# Tuning an antibody Fv against a DUF1292 protein

The target was a DUF1292 domain-containing protein from Peptoniphilaceae: MQRQLFYDEDGNAVEFIVKAKFSINEIDYVAMVPVDDIEPLVYILKIDLDDNGNEILLGIDDDELEEAIEVYEELIKDKLQ

The starting Fv, numbered sequentially along each chain: VH: EVQLVESGGGLVQPGRSLRLSCAASGFTFSDYRMNWVRQAPGKGLEWVSGINRDGTRTSYADSVQGRFTISRDNGKNSLYLQMNSLRAEDTALYFCAKKESFILNPGGLDVWGQGTMVTVSS VL: QSELTQPRSVSGSPGQSVTISCTGSSSFNPLFLRFHWYQQHPGKAPKLLISGNNNRQSGVPDRFSGSKSGNTASLTISGLQAEDEADYYCQSRNYKKKARVFGTGTDVTVL

Backbone model:
């Protein structure tokens, strides 16, 4: 189970579980859910590399998110079958 | 001071065209997705169109698709709405609105102009 | 076709709590459904109160709170004050239709 830590607007640490990683046109994405959320929402971010070659997560624009959601939904549909 | 100021509204006949402008100040305009939202007199809010940060992707409500064109000029800190083939049902107060940016959540529209009135009447 | 349905009006006396619902149609995917709430006083531009279901904007009193369950969001105003009398709109995105959608709007009256 892969976990990712973020900080919200109030500075509180929020831990996420990675649900899927996938690529669209050679751009990599990660789908995540909060660990402690009663009503989990899925968050999709772009995976990139910093100057040292470490993975970083970047926010994506609405249009990129729409495309990424379609791919994620197909992946999860197959797994839930 | 973060501001959005719309202009270009007016009274026009059905079938004619009008171009709205929105001047932005007090923030880095090119960092934010922008939207047009309209409100017919006495009615609710209706999203009209959106544009991404560099202007390469646009979206439209079904009611205006093919008639309206959103654009932006980041060098002039300006957002535009070209409205062609206007109809009576396009009569509304048109707001320019800025999307907030937050890496973990798709954001709401956090800054609004005061709107510019478009009246389409014979 | 209203994709986000709100009650037409709600009312309460000063100091009471009111809750406004916003229900999305079946075309929304609950895993990606986030609601934003706006307040609009007559003759004024809308003001963002809550984003991402429950994130209160800077300067918004803590008597405003938001929540979501499935396709239904709720805005609660506790300790209702006269200045809270306004129209309230929810808003979300329908990613399949590639559109932003406002709710039908709710008129809040302070008795």
């Amino acid at each position: 189970m892969q976990r990712q830590l973020f900080y919200d607007e109030d500075g509180n640490a929020v831990e996420f579980i990675v649900k899927a990683k996938f690529s669209i046109n050679e751009i990599d994405y990660v789908a995540m859910v909060p660990v402690d959320d009663i009503e989990p929402l899925v968050y999709i971010l772009k995976i990139d590399l910093d100057d040292n070659g470490n993975e970083i997560l970047l926010g994506i624009d609405d249009d990129e998110l729409e495309e990424a959601i379609e791919v994620y939904e197909e992946l999860i549909k197959d797994k839930l079958q | 001071e973060v501001q959005l100021v719309e202009s270009g509204g007016g009274l026009v006949q059905p079938g004619r065209s009008l171009r709205l402008s929105c001047a932005a100040s007090g923030f880095t305009f090119s960092d934010y997705r922008m939207n047009w939202v309209r409100q017919a007199p006495g009615k609710g809010l209706e999203w009209v169109s959106g544009i991404n940060r560099d202007g390469t992707r646009t979206s439209y409500a079904d009611s205006v698709q093919g008639r309206f064109t959103i654009s932006r000029d980041n060098g002039k800190n300006s957002l535009y709405l070209q409205m062609n083939s206007l109809r009576a049902e396009d009569t509304a107060l048109y707001f320019c609105a800025k999307k907030e940016s937050f890496i973990l959540n798709p954001g709401g529209l956090d800054v609004w102009g005061q709107g510019t009135m478009v009246t389409v009447s014979s | 076709q209203s994709e986000l349905t709100q009650p037409r009006s709600v009312s309460g006396s000063p100091g009471q709590s009111v809750t406004i619902s916003c229900t999305g149609s079946s075309s929304f995917n609950p895993l990606f459904l986030r609601f934003h709430w706006y307040q609009q006083h007559p003759g004024k531009a809308p003001k963002l109160l809550i984003s991402g279901n429950n994130n209160r904007q800077s300067g918004v009193p803590d008597r405003f709170s938001g929540s979501k369950s499935g396709n239904t969001a709720s805005l609660t105003i506790s300790g209702l004050q006269a200045e809270d009398e306004a129209d309230y709109y929810c808003q979300s995105r329908n990613y399949k239709k590639k559109a932003r959608v406002f709710g039908t709007g709710t008129d809040v009256t302070v008795l």

All structures and binding effects described here were computed rather than measured.

## Trial 1: Light position 34

With R to I at light position 34, in CDR-L1, the predicted affinity for the target rose. The arginine had rested against target L41 and hydrogen-bonded to the backbone of target V42. Isoleucine kept only the L41 contact, while light L31 gained packing on target P40 and light K68 formed a salt bridge with target E39. A nonpolar side chain probably suited the neighbouring leucine better than a charged one. The mutation was carried forward.

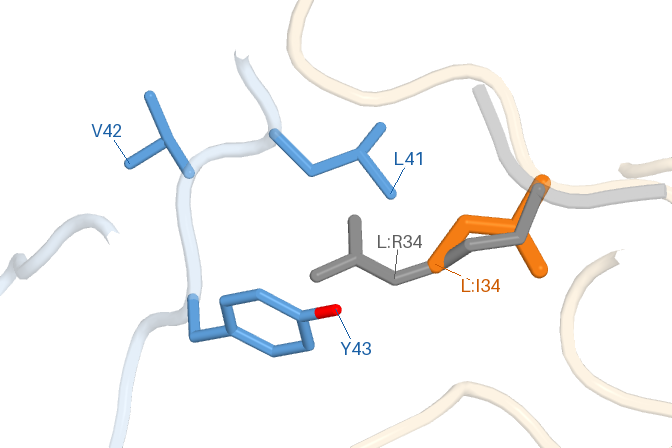
R to I at light position 34 beside target L41, V42 and Y43, with the old side chain gray, the new one orange and target residues blue. These views use one predicted model apiece and draw its polar contacts as dashes; a bond that most other predictions lack is treated as absent in the text.

## Trial 2: Heavy positions 101 and 102

When S to F at heavy position 101 and F to T at heavy position 102 were introduced, the computed verdict for binding was improvement. Neither original CDR-H3 residue had made a lasting contact. Heavy F101 now lay against target G59, and heavy T102 grazed target E9. Glycine leaves backbone exposed for a ring to cover, which may have helped, but the two effects could not be separated. Both mutations joined the running best.

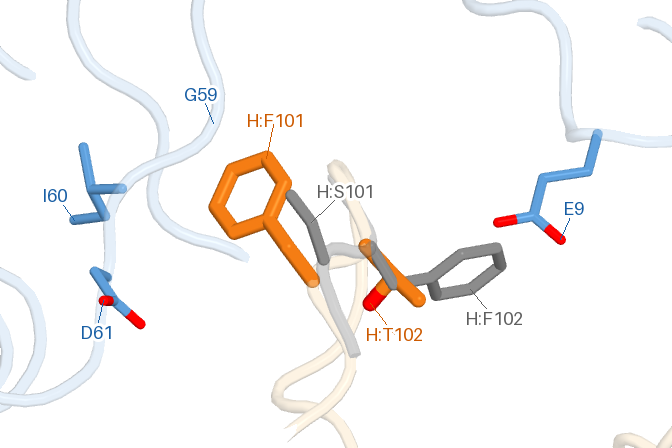
S to F at heavy position 101 and F to T at heavy position 102, with target E9, G59, I60 and D61.

## Trial 3: Light position 29

Bearing N to I at light position 29, the Fv was predicted to bind far less readily. This CDR-L1 asparagine had hydrogen-bonded to target E73, whereas isoleucine merely pressed against it. Replacing a carboxylate's polar partner with hydrocarbon was the likely cost. Heavy K99 also lost a salt bridge to target D61, while light R93 gained packing on target E66. The asparagine stayed.

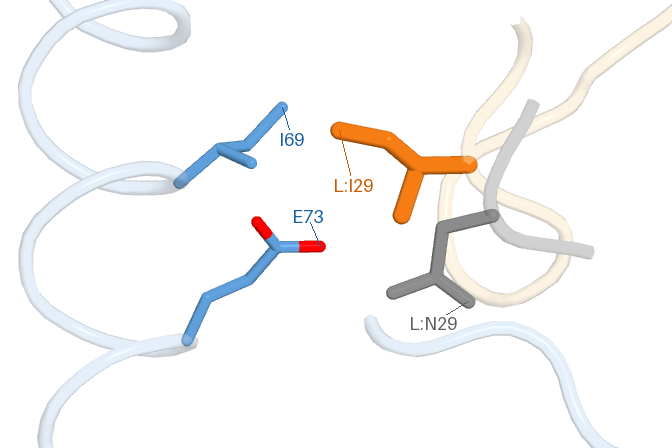
N to I at light position 29, with target I69 and E73.

## Trial 4: Light position 34

Carrying I to W at light position 34, the modelled complex appeared about as stable as the running best. Tryptophan kept the contact with target L41 and reached target Y43 as well, while the bridge from heavy K99 to target D61 disappeared. The site evidently had room for a large ring, but the extra surface brought no net benefit. Isoleucine was retained.

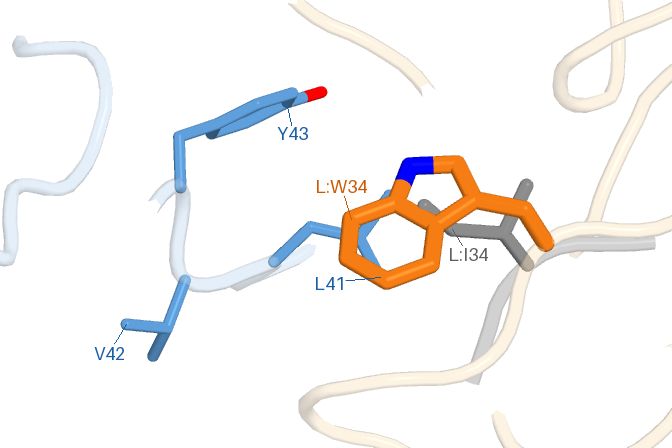
I to W at light position 34, with target L41, V42 and Y43.

## Trial 5: Light position 98

When introduced into CDR-L3, K to Y at light position 98 greatly impaired predicted binding. Lysine had lain along target E66, which tyrosine hardly reached, and heavy K99 again lost its bridge to target D61. Even without a salt bridge, a flexible, positive side chain probably fitted this acidic stretch of helix better than a rigid, neutral ring. The mutation was dropped.

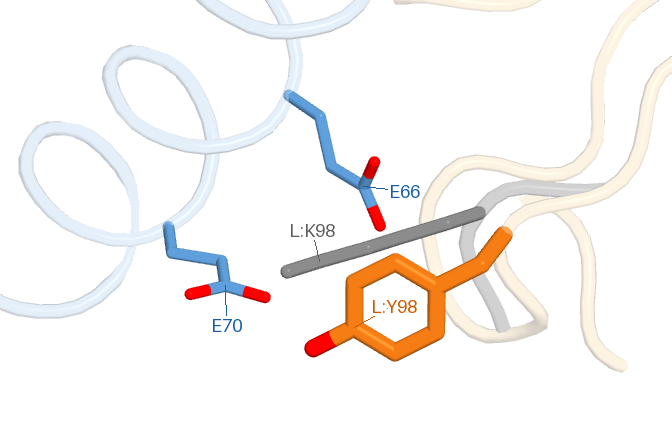
K to Y at light position 98, with target E66 and E70.

## Trial 6: Heavy position 99

With K to N at heavy position 99, the computed affinity fell. This CDR-H3 lysine had formed salt bridges with target D61 and D62. The shorter, uncharged asparagine held no stable contact, and heavy F101 also came away from target G59. Reach and positive charge both seemed useful opposite these aspartates, and lysine was kept.

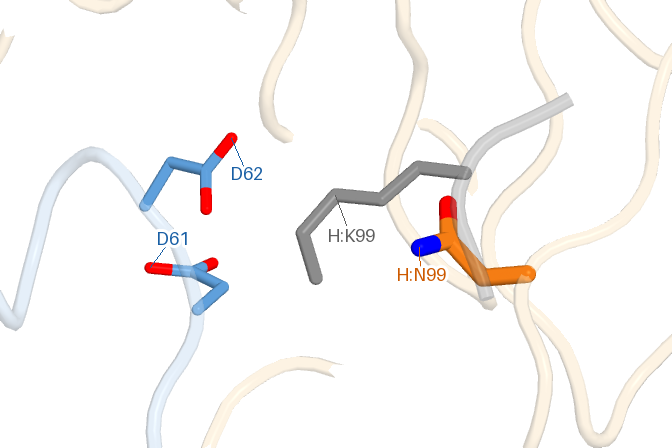
K to N at heavy position 99, with target D61 and D62.

## Trial 7: Heavy position 105

Once N to P at heavy position 105 was introduced, the predicted verdict for binding was impairment. Both residues only brushed target Y43, so their own contacts did not explain the result. Nearby, however, heavy I103 left target F6 for target G59. Proline restricts the backbone and may have reshaped CDR-H3 at the expense of a hydrophobic contact. The running best was unchanged.

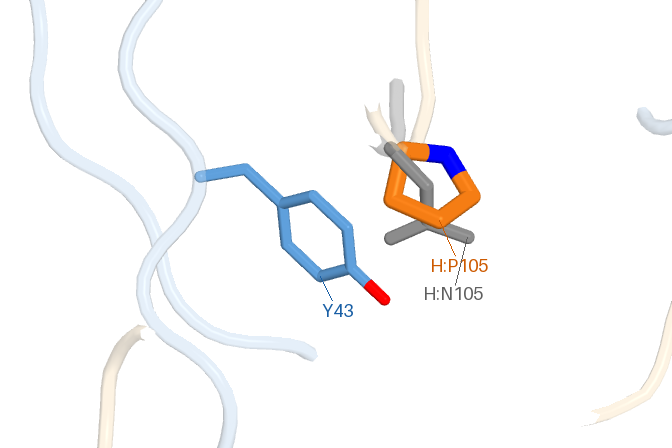
N to P at heavy position 105, with target Y43.

## Trial 8: Heavy position 57 and light position 29

Given R to K at heavy position 57 and N to S at light position 29, the Fv was expected to bind less readily. In CDR-H2, the arginine had formed salt bridges with target D63 and E67, but lysine kept only the packing on D63. The serine preserved the hydrogen bond to target E73. Losing arginine's broad guanidinium group, which can span two carboxylates, was a plausible cause, although neither mutation was tested alone. Both were set aside.

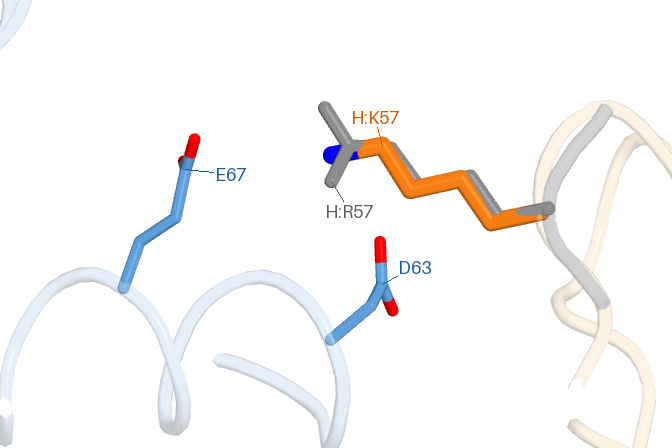
R to K at heavy position 57, with target D63 and E67.

## Trial 9: Light position 95

Carrying Y to R at light position 95, the complex was predicted to be far less stable than the running best. The CDR-L3 tyrosine had nestled against L65, E66 and I69 on the target's helix. The arginine variant could not be placed reliably on the target, so its contacts were unknown. Presumably this partly hydrophobic patch needed the ring's packing more than another positive charge. Tyrosine remained.

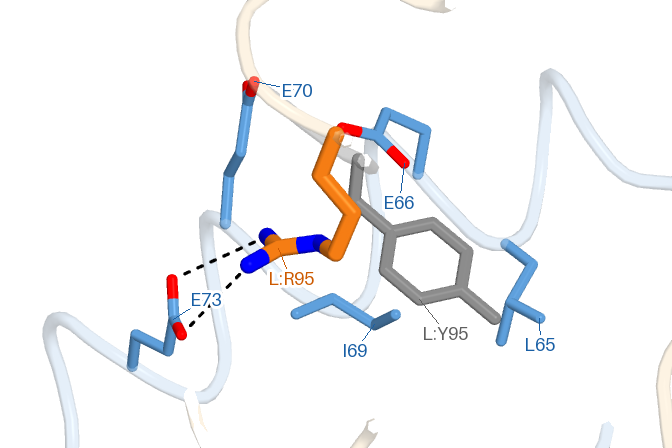
Y to R at light position 95, with target L65, E66, I69, E70 and E73.

## Trial 10: Light position 100

When introduced into CDR-L3, R to W at light position 100 had essentially no effect on computed binding. The arginine's salt bridge to target D62 gave way to a glancing contact. Light R93 lost its bridge to the same aspartate, and heavy K99 lost its bridge to target D61. The contacts did not explain why these losses were tolerated, a reminder that a visible salt bridge need not be essential. The mutation was not adopted.

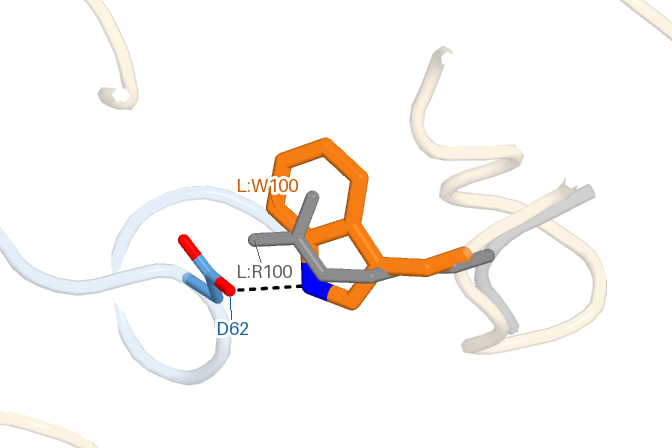
R to W at light position 100, with target D62.

## Trial 11: Light position 34

With I to F at light position 34, the predicted affinity stayed about where it was. Phenylalanine touched target Y43 in addition to L41. Heavy R53 gained a salt bridge to target D61, and heavy F101 spread onto target I60 and D61. Since I, W and F performed alike, nonpolar character seemed to matter more here than size. Isoleucine stayed in the running best.

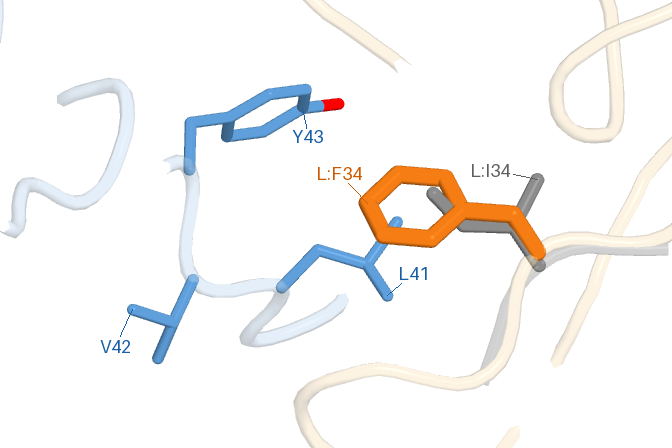
I to F at light position 34, with target L41, V42 and Y43.

## Trial 12: Heavy position 102

When T to S at heavy position 102 was introduced, the computed verdict was no appreciable change. Serine hydrogen-bonded to target E9, which threonine had only skimmed. Heavy F101 added contacts with target I60 and D61, as did heavy I103 with target L45. The new hydrogen bond may have done little more than replace one to water. Threonine was retained.

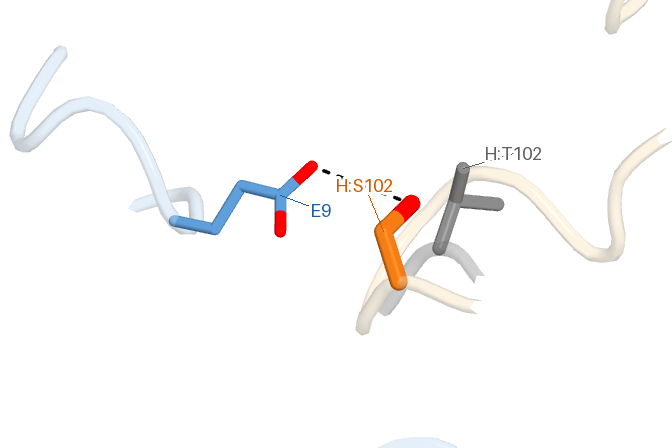
T to S at heavy position 102, with target E9.

## Trial 13: Light position 53

Bearing N to D at light position 53, the Fv was predicted to bind much less readily. The CDR-L2 asparagine had made only faint contact with target L41, and the variant gave no trustworthy bound arrangement, so contacts offered no explanation. Because aspartate is nearly the same shape as asparagine, repulsion between its charge and the acidic target was a reasonable inference. The mutation was discarded.

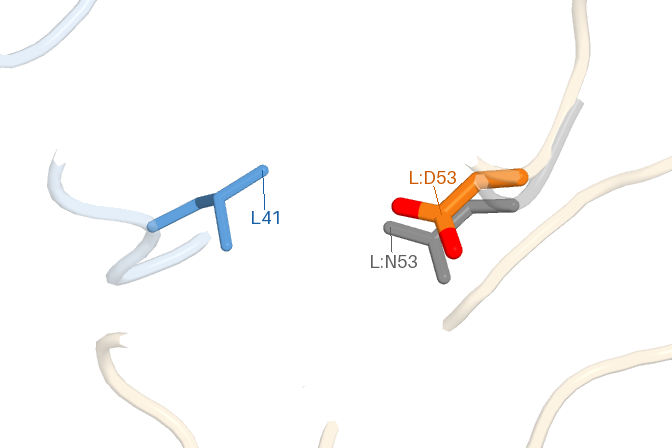
N to D at light position 53, with target L41.

## Trial 14: Light position 93

Carrying R to T at light position 93, the modelled complex appeared more stable than the running best. The CDR-L3 arginine had formed salt bridges with target D62 and E66, whereas threonine scarcely met D62. That aspartate changed partners: it lost contacts with heavy R33 and packing with heavy K99, but gained packing with heavy P106 and light Y95, plus a hydrogen bond from the tyrosine. A smaller, neutral residue may have relieved crowding among the binder's positive side chains. The mutation was carried forward.

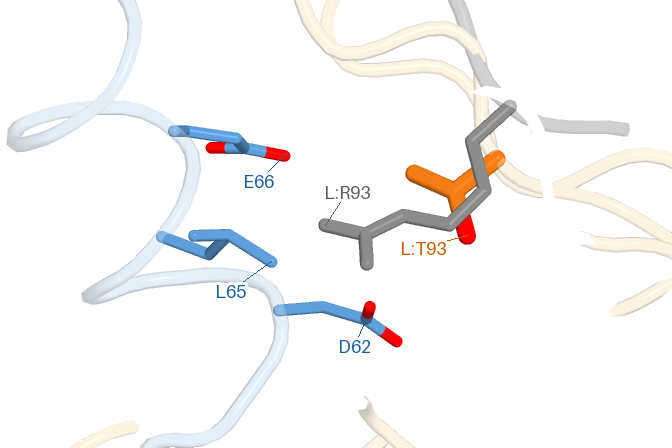
R to T at light position 93, with target D62, L65 and E66.

## Trial 15: Heavy position 106

When introduced into CDR-H3, P to T at heavy position 106 improved predicted binding. Proline had sat against target D61, D62 and L65, while threonine only grazed target Y43. Heavy R33 recovered its packing and salt bridge with target D62, and heavy I103 reached target L45. In exchange, heavy R57 and K99 lost bridges to target D63 and D61, respectively, and light Y95 lost its hydrogen bond to target D62. With contacts this mixed, one possible reading was that a freer backbone let the loop settle better. The mutation was kept.

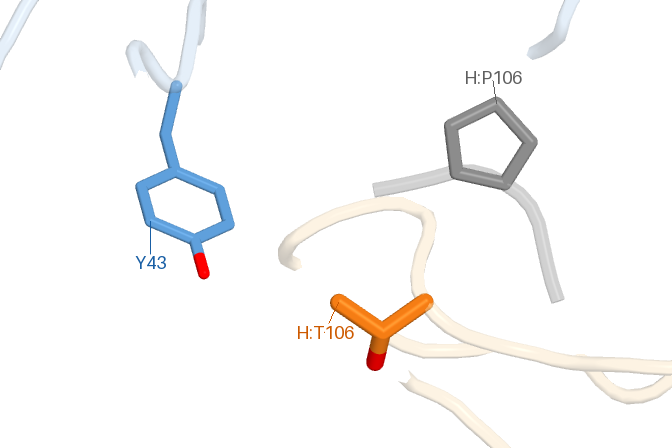
P to T at heavy position 106 near target Y43, with the old binder superimposed on the new pose.

## The best design

The overall best combined heavy F101, T102 and T106 with light I34 and T93. It was predicted to bind far better than the start, with a confidently modelled interface.

Its sequence: VH: EVQLVESGGGLVQPGRSLRLSCAASGFTFSDYRMNWVRQAPGKGLEWVSGINRDGTRTSYADSVQGRFTISRDNGKNSLYLQMNSLRAEDTALYFCAKKEFTILNTGGLDVWGQGTMVTVSS VL: QSELTQPRSVSGSPGQSVTISCTGSSSFNPLFLIFHWYQQHPGKAPKLLISGNNNRQSGVPDRFSGSKSGNTASLTISGLQAEDEADYYCQSTNYKKKARVFGTGTDVTVL

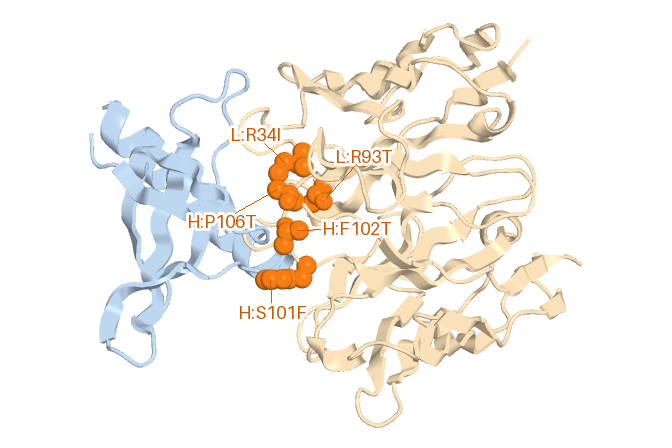
The whole final complex, with the target pale blue, the binder pale orange and side chains that differ from the start as orange spheres.

## What this target wants from a binder

The predictions favored hydrophobic side chains over the target's nonpolar surface. Heavy I103 and L104 covered target F6 and L45, light L31 paired backbones with target V42, and light F32 met target V42, I44, I69 and Y72, although none of these binder positions was varied. Light position 34 preferred a nonpolar residue beside target L41, with no reward for extra bulk, and light position 95 favored tyrosine against the helix.

The acidic surface favored well-placed positive or polar partners: heavy R33, heavy K99 and the replaceable light R100 around target D62, heavy R57 at target E67, light K98 along target E66, and a hydrogen-bond donor at light position 29 for target E73. More charge was not always better, as threonine outperformed arginine at light position 93. In CDR-H3, the predictions favored heavy F101 and T102 as a pair.

The choices predicted to weaken binding, and so best avoided, were proline at heavy position 105 or 106, arginine at light position 34, 93 or 95, isoleucine at light position 29, aspartate at light position 53, and neutral replacements for heavy K99 or light K98.